Target, 40S ribosomal protein S12 from Kinetoplastea: MAEETPVVVAPVVVVDETPENVQDALRIVLRKSLEVNGLIRGLSEVARSLDRRVAHLCVLAEDCDDPSYKKLITALCKQNNIDLVEVPEKAILAQWAGLQKFDAAGNAKKTFKCSSVAIRDFGERTKALDLLLQNLQ

Starting binder, a 117-residue nanobody (VHH): EVQLVESGGGLVQPGGSLRLSCVGSGRSFSSYNVGWYRQAPGQEPEFLARITTRGLLFYADSVKGRFTISRDLAKSTVYLQMDYLKPEDTAVYYCNARHRDDGDEAWGQGTQVTVSS

Predicted complex (target, then binder):
């Protein structure tokens, strides 16, 4: 029986992780947001969150297949003064946004594609968040 | 339209190093996310590294710790420093640039990297 929600494979985050670099910081920030249900996923949901200024940060995949959507997200972020961070690939973003399914042995079974996410709640203040925001200016 | 020319490929022994260059012309790299991909015969292209307009660096797990991407905006050049090369790194390496705002995208012609004794 397939499970409809992502199975959380917990890396144990007991203490404030020190990110290796900004890429790692983004990964950690997305995970922390997901843990407090602060991560908005879904094309229309993301766009609406930016338009309503509910989101504080948006992450967009460069290889998004829909140029009009990319233009919309970029314009909404610019118009509403929301930071936009780009990642190279939808698959990477989907992995970090918790859109992977795992089998009973913990191996990745399926990874859904994800063109964008928005963060309305960062969760805990972390070293990763500080590093990420410092690089966004 | 940006145009890209890669250079720096060649034959190298395992454990060796190469530095690839990607020179852009026509438009300034300051508005482009620039990255490197590689493709071995019969395989799909593999993402390696990316530097965004804001200077954020991304690396594929397969090359993390061995490859370093950097840029010199004054020269409109992006580099890929490849250290500790292995035979499995043998491929044609391509530079890609994608404009952040309008989606203008270009690929270089590719440069061959061969790692063999």
């Amino acid at each position: 029986m397939a499970e409809e929600t992502p199975v959380v494979v917990a890396p144990v985050v007991v203490v404030d992780e020190t990110p290796e670099n900004v890429q790692d910081a983004l990964r950690i920030v997305l995970r922390k947001s997901l843990e407090v249900n602060g991560l908005i996923r879904g094309l229309s949901e993301v766009a609406r969150s930016l338009d309503r200024r509910v989101a504080h940060l948006c992450v967009l995949a460069e290889d998004c297949d829909d140029p009009s959507y990319k233009k919309l997200i970029t314009a909404l972020c610019k118009q509403n003064n929301i930071d936009l961070v780009e990642v190279p690939e939808k698959a990477i973003l989907a992995q970090w946004a918790g859109l992977q399914k795992f089998d009973a042995a913990g191996n990745a079974k399926k990874t859904f594609k994800c063109s964008s996410v928005a963060i309305r709640d960062f969760g805990e203040r972390t070293k990763a968040l500080d590093l990420l925001l410092q690089n966004l200016q | 339209e940006v145009q890209l020319v890669e250079s720096g490929g060649g034959l190298v022994q395992p454990g060796g190093s190469l530095r690839l260059s990607c020179v852009g012309s026509g438009r300034s790299f300051s508005s482009y996310n620039v990255g490197w991909y590689r493709q071995a015969p019969g395989q799909e292209p593999e993402f390696l590294a990316r530097i965004t307009t804001r200077g954020l660096l991304f690396y594929a797990d397969s090359v993390k710790g061995r490859f370093t991407i950097s840029r010199d905006l004054a020269k409109s050049t992006v580099y890929l420093q490849m250290d500790y090369l292995k035979p499995e790194d043998t491929a044609v390496y391509y530079c890609n640039a994608r404009h952040r705002d309008d989606g203008d995208e270009a690929w270089g012609q590719g440069t061959q990297v061969t790692v063999s004794s």

Numbering runs sequentially along each chain, without an antibody scheme. The starting site included acidic target residues E62, E86 and E89, and a largely nonpolar stretch around V22, Q23, V87 and P88. The binder met it through CDR1 (N33), CDR2 (R50, R54, L56, F58, Y59), CDR3 (R98) and framework F47. All structures and binding outcomes here were computed, not measured.

Each trial was compared with the template, the best design up to that point.

## Trial 1

The substitutions were N33R/R54I/L57N. N33 had hydrogen-bonded to target E62 and E86, R54 to the target's L136 backbone, and L57 had grazed target Q23. Predicted affinity decreased sharply, and no reliable pose emerged. Arginine may have been too long for position 33, and isoleucine lacks a side-chain hydrogen-bond donor.

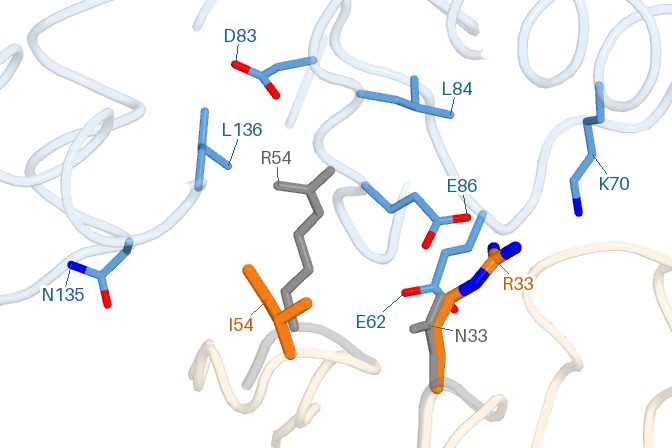
R54I and N33R on the template's pose near target E62, E86 and L136, with old side chains gray, new ones orange and target residues blue. These views use one predicted model apiece and draw its polar contacts as dashes; the text goes by what most predictions agree on, which may be fewer bonds.

## Trial 2

In F58L/Y59F, the original F58 had packed against target Q23, V87 and P88, while Y59 had bonded to Q23 through its backbone. The modelled interface deteriorated severely, leaving the binder's placement uncertain. A backbone bond needs no tyrosine hydroxyl, so losing the ring at 58 seemed the likelier cause.

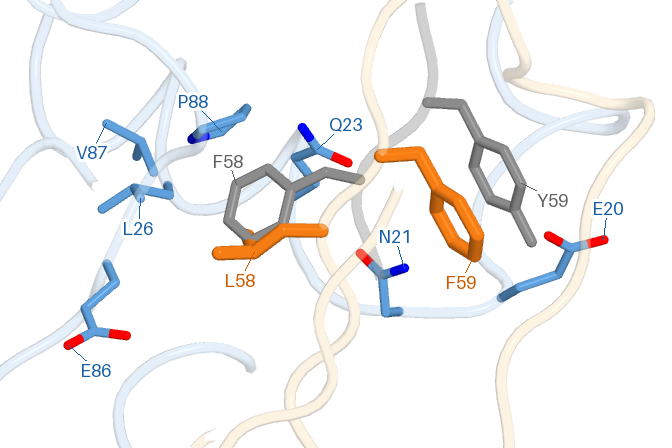
F58L and Y59F beside target Q23, V87 and P88.

## Trial 3

R54V/Y59S/R98L replaced the residues bonded to target L136 and Q23, plus R98, which had formed a salt bridge with target E62. The combination was expected to reduce affinity greatly and gave no dependable pose. Removing two positive charges facing an acidic site may have contributed.

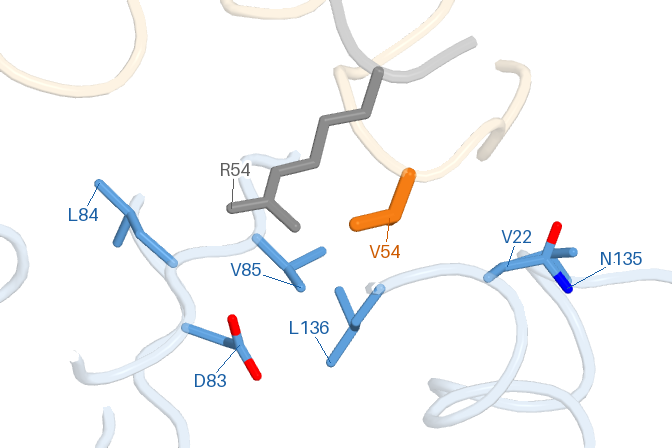
R54V near target L84, N135 and L136.

## Trial 4

Next came R54M/F58Y/D101N. R54 had rested on target L136 and F58 on Q23, V87 and P88; D101 in CDR3 had only brushed target K71 and T74. Predicted affinity fell steeply, without a credible complex. Methionine keeps much of arginine's reach but not its charge, and tyrosine's hydroxyl may have suited the nonpolar patch poorly.

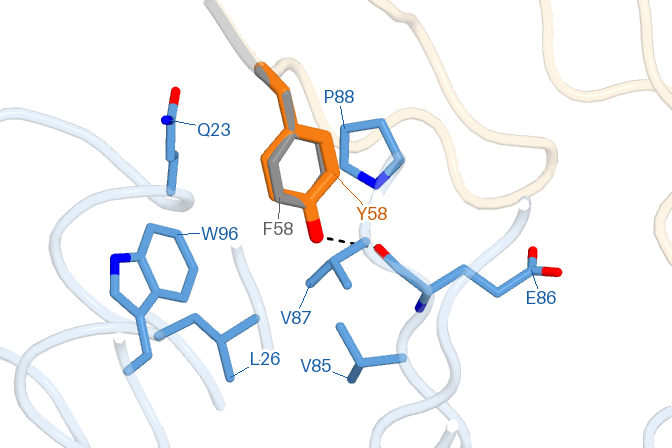
F58Y among target Q23, V87, P88 and W96.

## Trial 5

L56I/H99T changed L56, which had packed on target V22, and H99 in CDR3, which had no persistent target contact. The modelled interface improved, and this became the template.

I56 kept V22 and also reached target N135, while T99 made no lasting contact. Binder D102 gained a salt bridge to target K70, and R98 lost its bridge to E62. Isoleucine's branching may have fitted better, though neither substitution was tested alone.

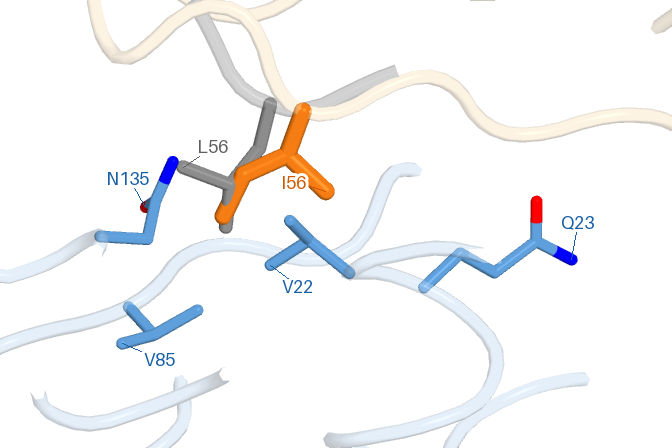
L56I beside target V22 and N135.

## Trial 6

For N33T/F58G, the outgoing N33 had bonded to target E62 and E86, and F58 now lay against target Q23, E86, V87, P88 and W96. A large decrease in predicted affinity followed, with no trustworthy pose. Glycine would leave that patch uncovered, and threonine might not reach both glutamates.

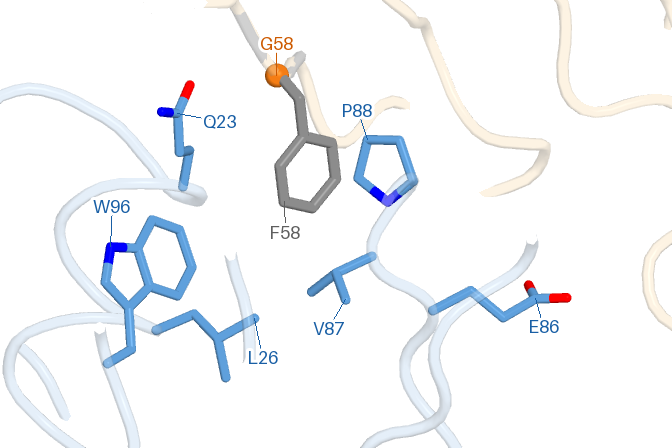
F58G on the template's pose, with target Q23, V87, P88 and W96.

## Trial 7

I56L/L57P restored leucine where I56 had touched target V22 and N135, and put proline where L57 had skimmed target Q23. The modelled interface deteriorated badly and could not be placed with confidence. Leucine had been tolerated at 56 in the starting design, so it may have fitted poorly next to a backbone-restricting proline.

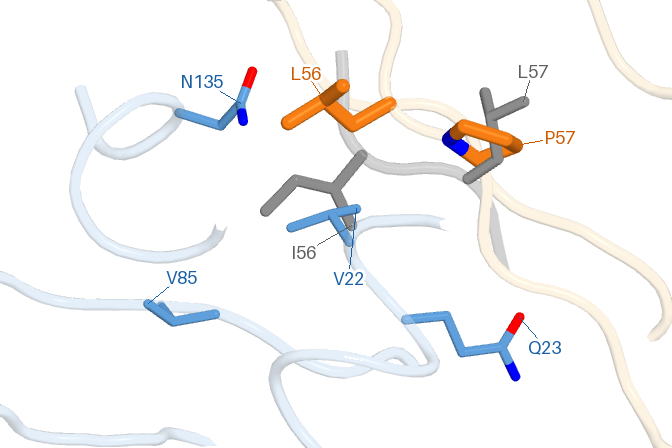
I56L and L57P near target V22, Q23 and N135.

## Trial 8

R50Y/R54F/L57Q altered CDR2. R50 had formed a salt bridge with target E62 and packed on P88, R54 had bonded to the target's L84 and L136 backbones, and L57 had been marginal at target Q23. These substitutions were expected to reduce affinity drastically, and no convincing pose was found. Neutral rings probably could not stand in for the arginines' charged, flexible ends.

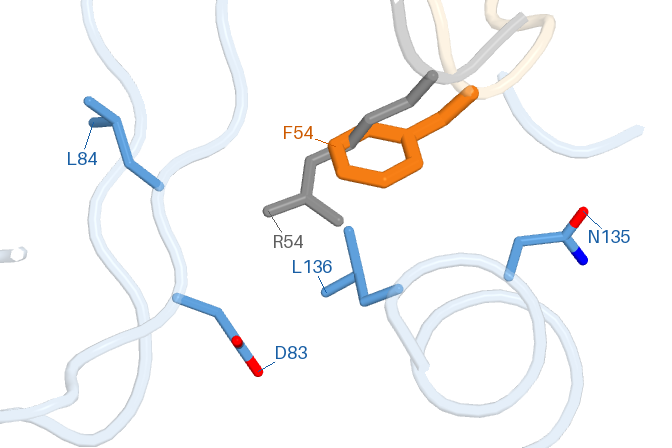
R54F near target D83, L84 and L136.

## Trial 9

L57W/F58Y/Y59N covered F58, seated on the target patch from Q23 to W96, and its neighbours, both then in faint contact with target Q23. Predicted affinity decreased.

The binder shifted. W57 packed on target Q23 and made a backbone hydrogen bond to it, Y58 moved onto target P88, E89 and I92, and N59 had no steady partner. Binder T52 picked up target E86, V87 and P88, but F47 lost P88 and R98 lost its bond to the E62 backbone. The new contacts apparently did not compensate for the old seating.

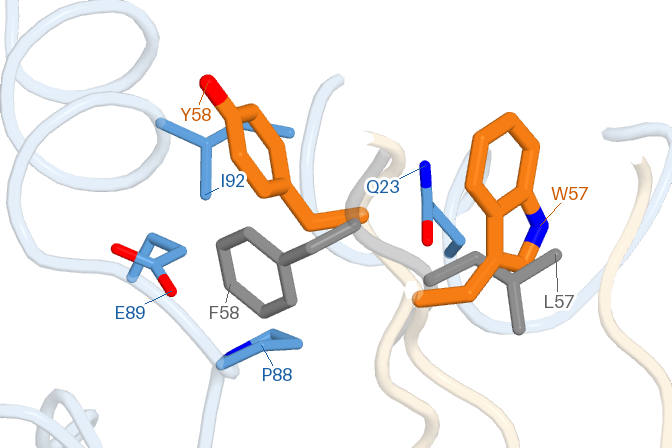
F58Y and L57W, with the old binder laid onto the new pose, near target Q23, P88, E89 and I92.

## Trial 10

R50K/R54N/R100K exchanged three arginines. R50 had paired with target E62, R54 had bonded to the target's L84 and L136 backbones, and R100 in CDR3 had bridged to target E86 and bonded to the L84 backbone. The modelled interface deteriorated sharply, with no well-defined pose. Both lysines preserved charge, so arginine's broader hydrogen-bonding group may have mattered, although R54N alone could have been responsible.

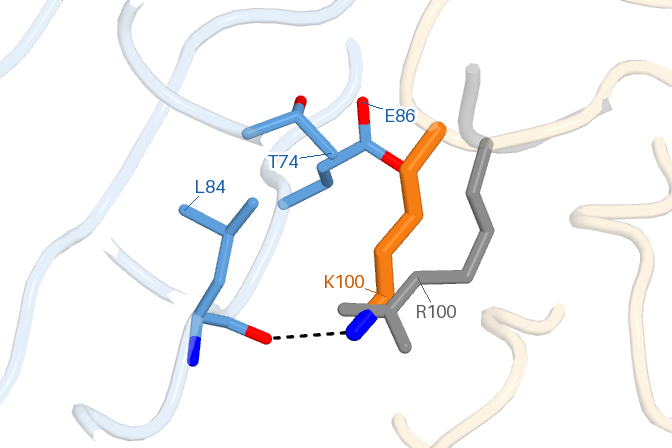
R100K beside target T74, L84 and E86.

## Trial 11

Before L57V/F58N, L57 had sat at the edge of target Q23, and F58 had covered Q23, E86, V87, P88 and W96. Predicted affinity dropped far below the template's, and the pose was unresolved. A small polar amide was probably a poor match for that largely nonpolar surface.

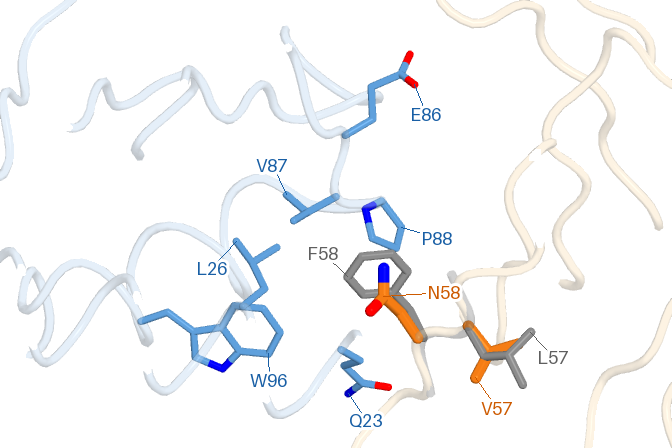
F58N and L57V on the template's pose, near target Q23, V87, P88 and W96.

## Trial 12

S28T/L57P/D102T involved all three CDRs. S28 had no regular target contact, L57 had grazed target Q23, and D102 had formed a salt bridge with target K70. Predicted affinity increased greatly, and the variant became the template.

T28 remained away from the target, P57 still grazed Q23, and T102 only brushed target P67 and K71. Elsewhere, binder framework Y37 gained packing and a hydrogen bond with target E89, and R50 bonded to the target's E86 backbone. Binder R98 no longer lay near the like-charged target K70, and R54 left L136. The substitutions may have reseated the binder indirectly, but none was isolated. Unlike in trial 7, proline here followed I56.

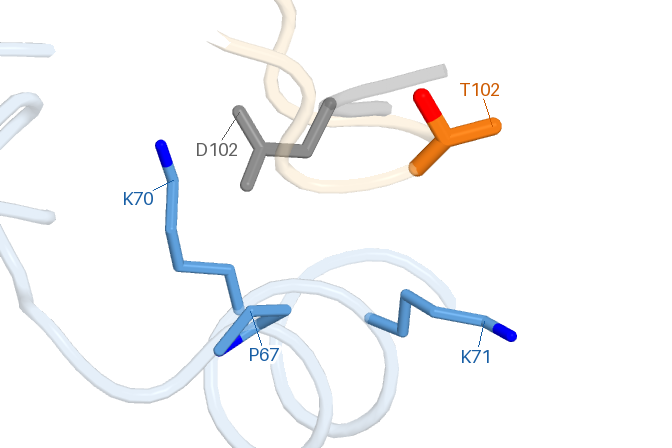
D102T near target P67, K70 and K71.

## Trial 13

With F58G/Y59W/R98E, the residues replaced were F58, whose target patch now included I92; Y59, backbone-bonded to target Q23; and R98, packed on target E62 and D63. The modelled interface deteriorated heavily, yielding no reliable placement. Besides the missing ring, glutamate at 98 would likely be repelled by the target's acidic loop.

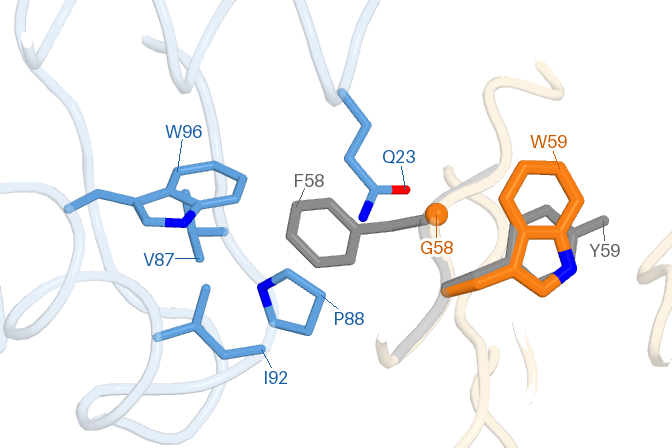
F58G and Y59W on the template's pose, with target Q23, P88, I92 and W96.

## Trial 14

R50I/F58L/R98G replaced R50, bonded to target E62 and the E86 backbone; F58, on the target patch around P88; and R98, against target E62 and D63. The set was expected to reduce affinity severely, and its pose was indeterminate. Losing both positive charges near E62 along with the ring was a plausible cause.

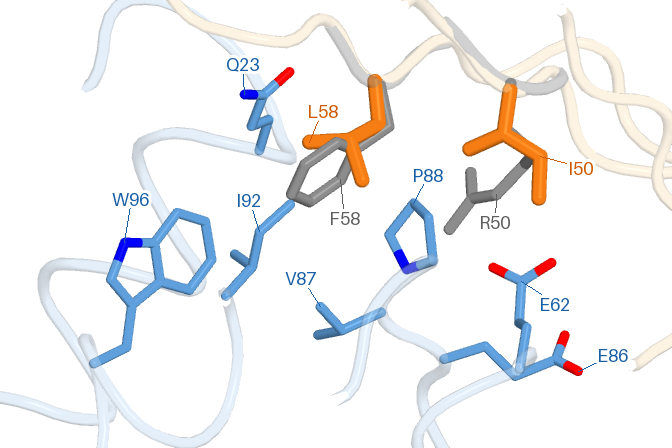
F58L and R50I on the template's pose, near target E62, E86, P88 and W96.

## Trial 15

R54K/P57V changed R54, by then packed on target Q137 and bonded to its backbone, and P57, in light contact with target Q23. Predicted affinity decreased by a wide margin.

K54 bonded to the target's L136 backbone instead, and V57 still grazed Q23. Binder Y37 lost target E89, and R50 lost the E86 backbone. These were gains from trial 12, suggesting that P57, R54 or both had supported that seating.

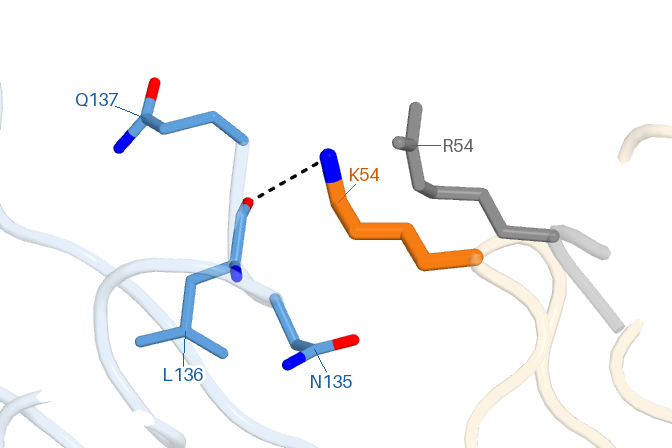
R54K beside target N135, L136 and Q137.

## The best design

The trial 12 design was best overall: EVQLVESGGGLVQPGGSLRLSCVGSGRTFSSYNVGWYRQAPGQEPEFLARITTRGIPFYADSVKGRFTISRDLAKSTVYLQMDYLKPEDTAVYYCNARTRDTGDEAWGQGTQVTVSS

It carried S28T/L56I/L57P/H99T/D102T, had a confidently modelled interface, and was expected to enhance affinity greatly over the start.

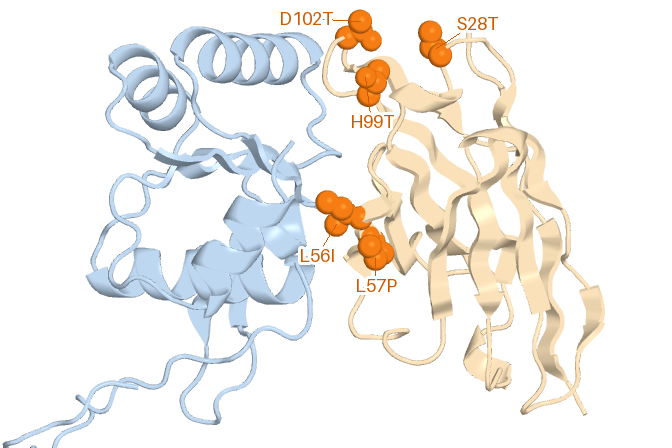
The final complex, target pale blue and binder pale orange, with side chains that differ from the start as orange spheres.

## What the target wants

The predictions favored a nonpolar aromatic ring at binder position 58, covering target Q23, V87, P88, I92 and W96, supported by F47 on P88, E89 and I92. For the target's acidic residues they favored hydrogen-bond donors and positive charge: binder N33 at E62 and E86, R50 at E62 and the E86 backbone, and Y37 at E89. Binder R98 packed on target E62 and D63, and R100 on T74, L84 and E86.

In CDR2 they favored R54 at the target's C-terminal end, and branched, nonpolar I56 on target V22 followed by P57, with Y59's backbone bonded to target Q23. Neutral T102 featured in the best design despite giving up a salt bridge.

The predictions argued against shrinking F58 or making it polar, replacing the interface arginines even with lysine, placing an acid near target E62, and pairing L56 with P57. Because substitutions always came in groups, each of these preferences remains an inference.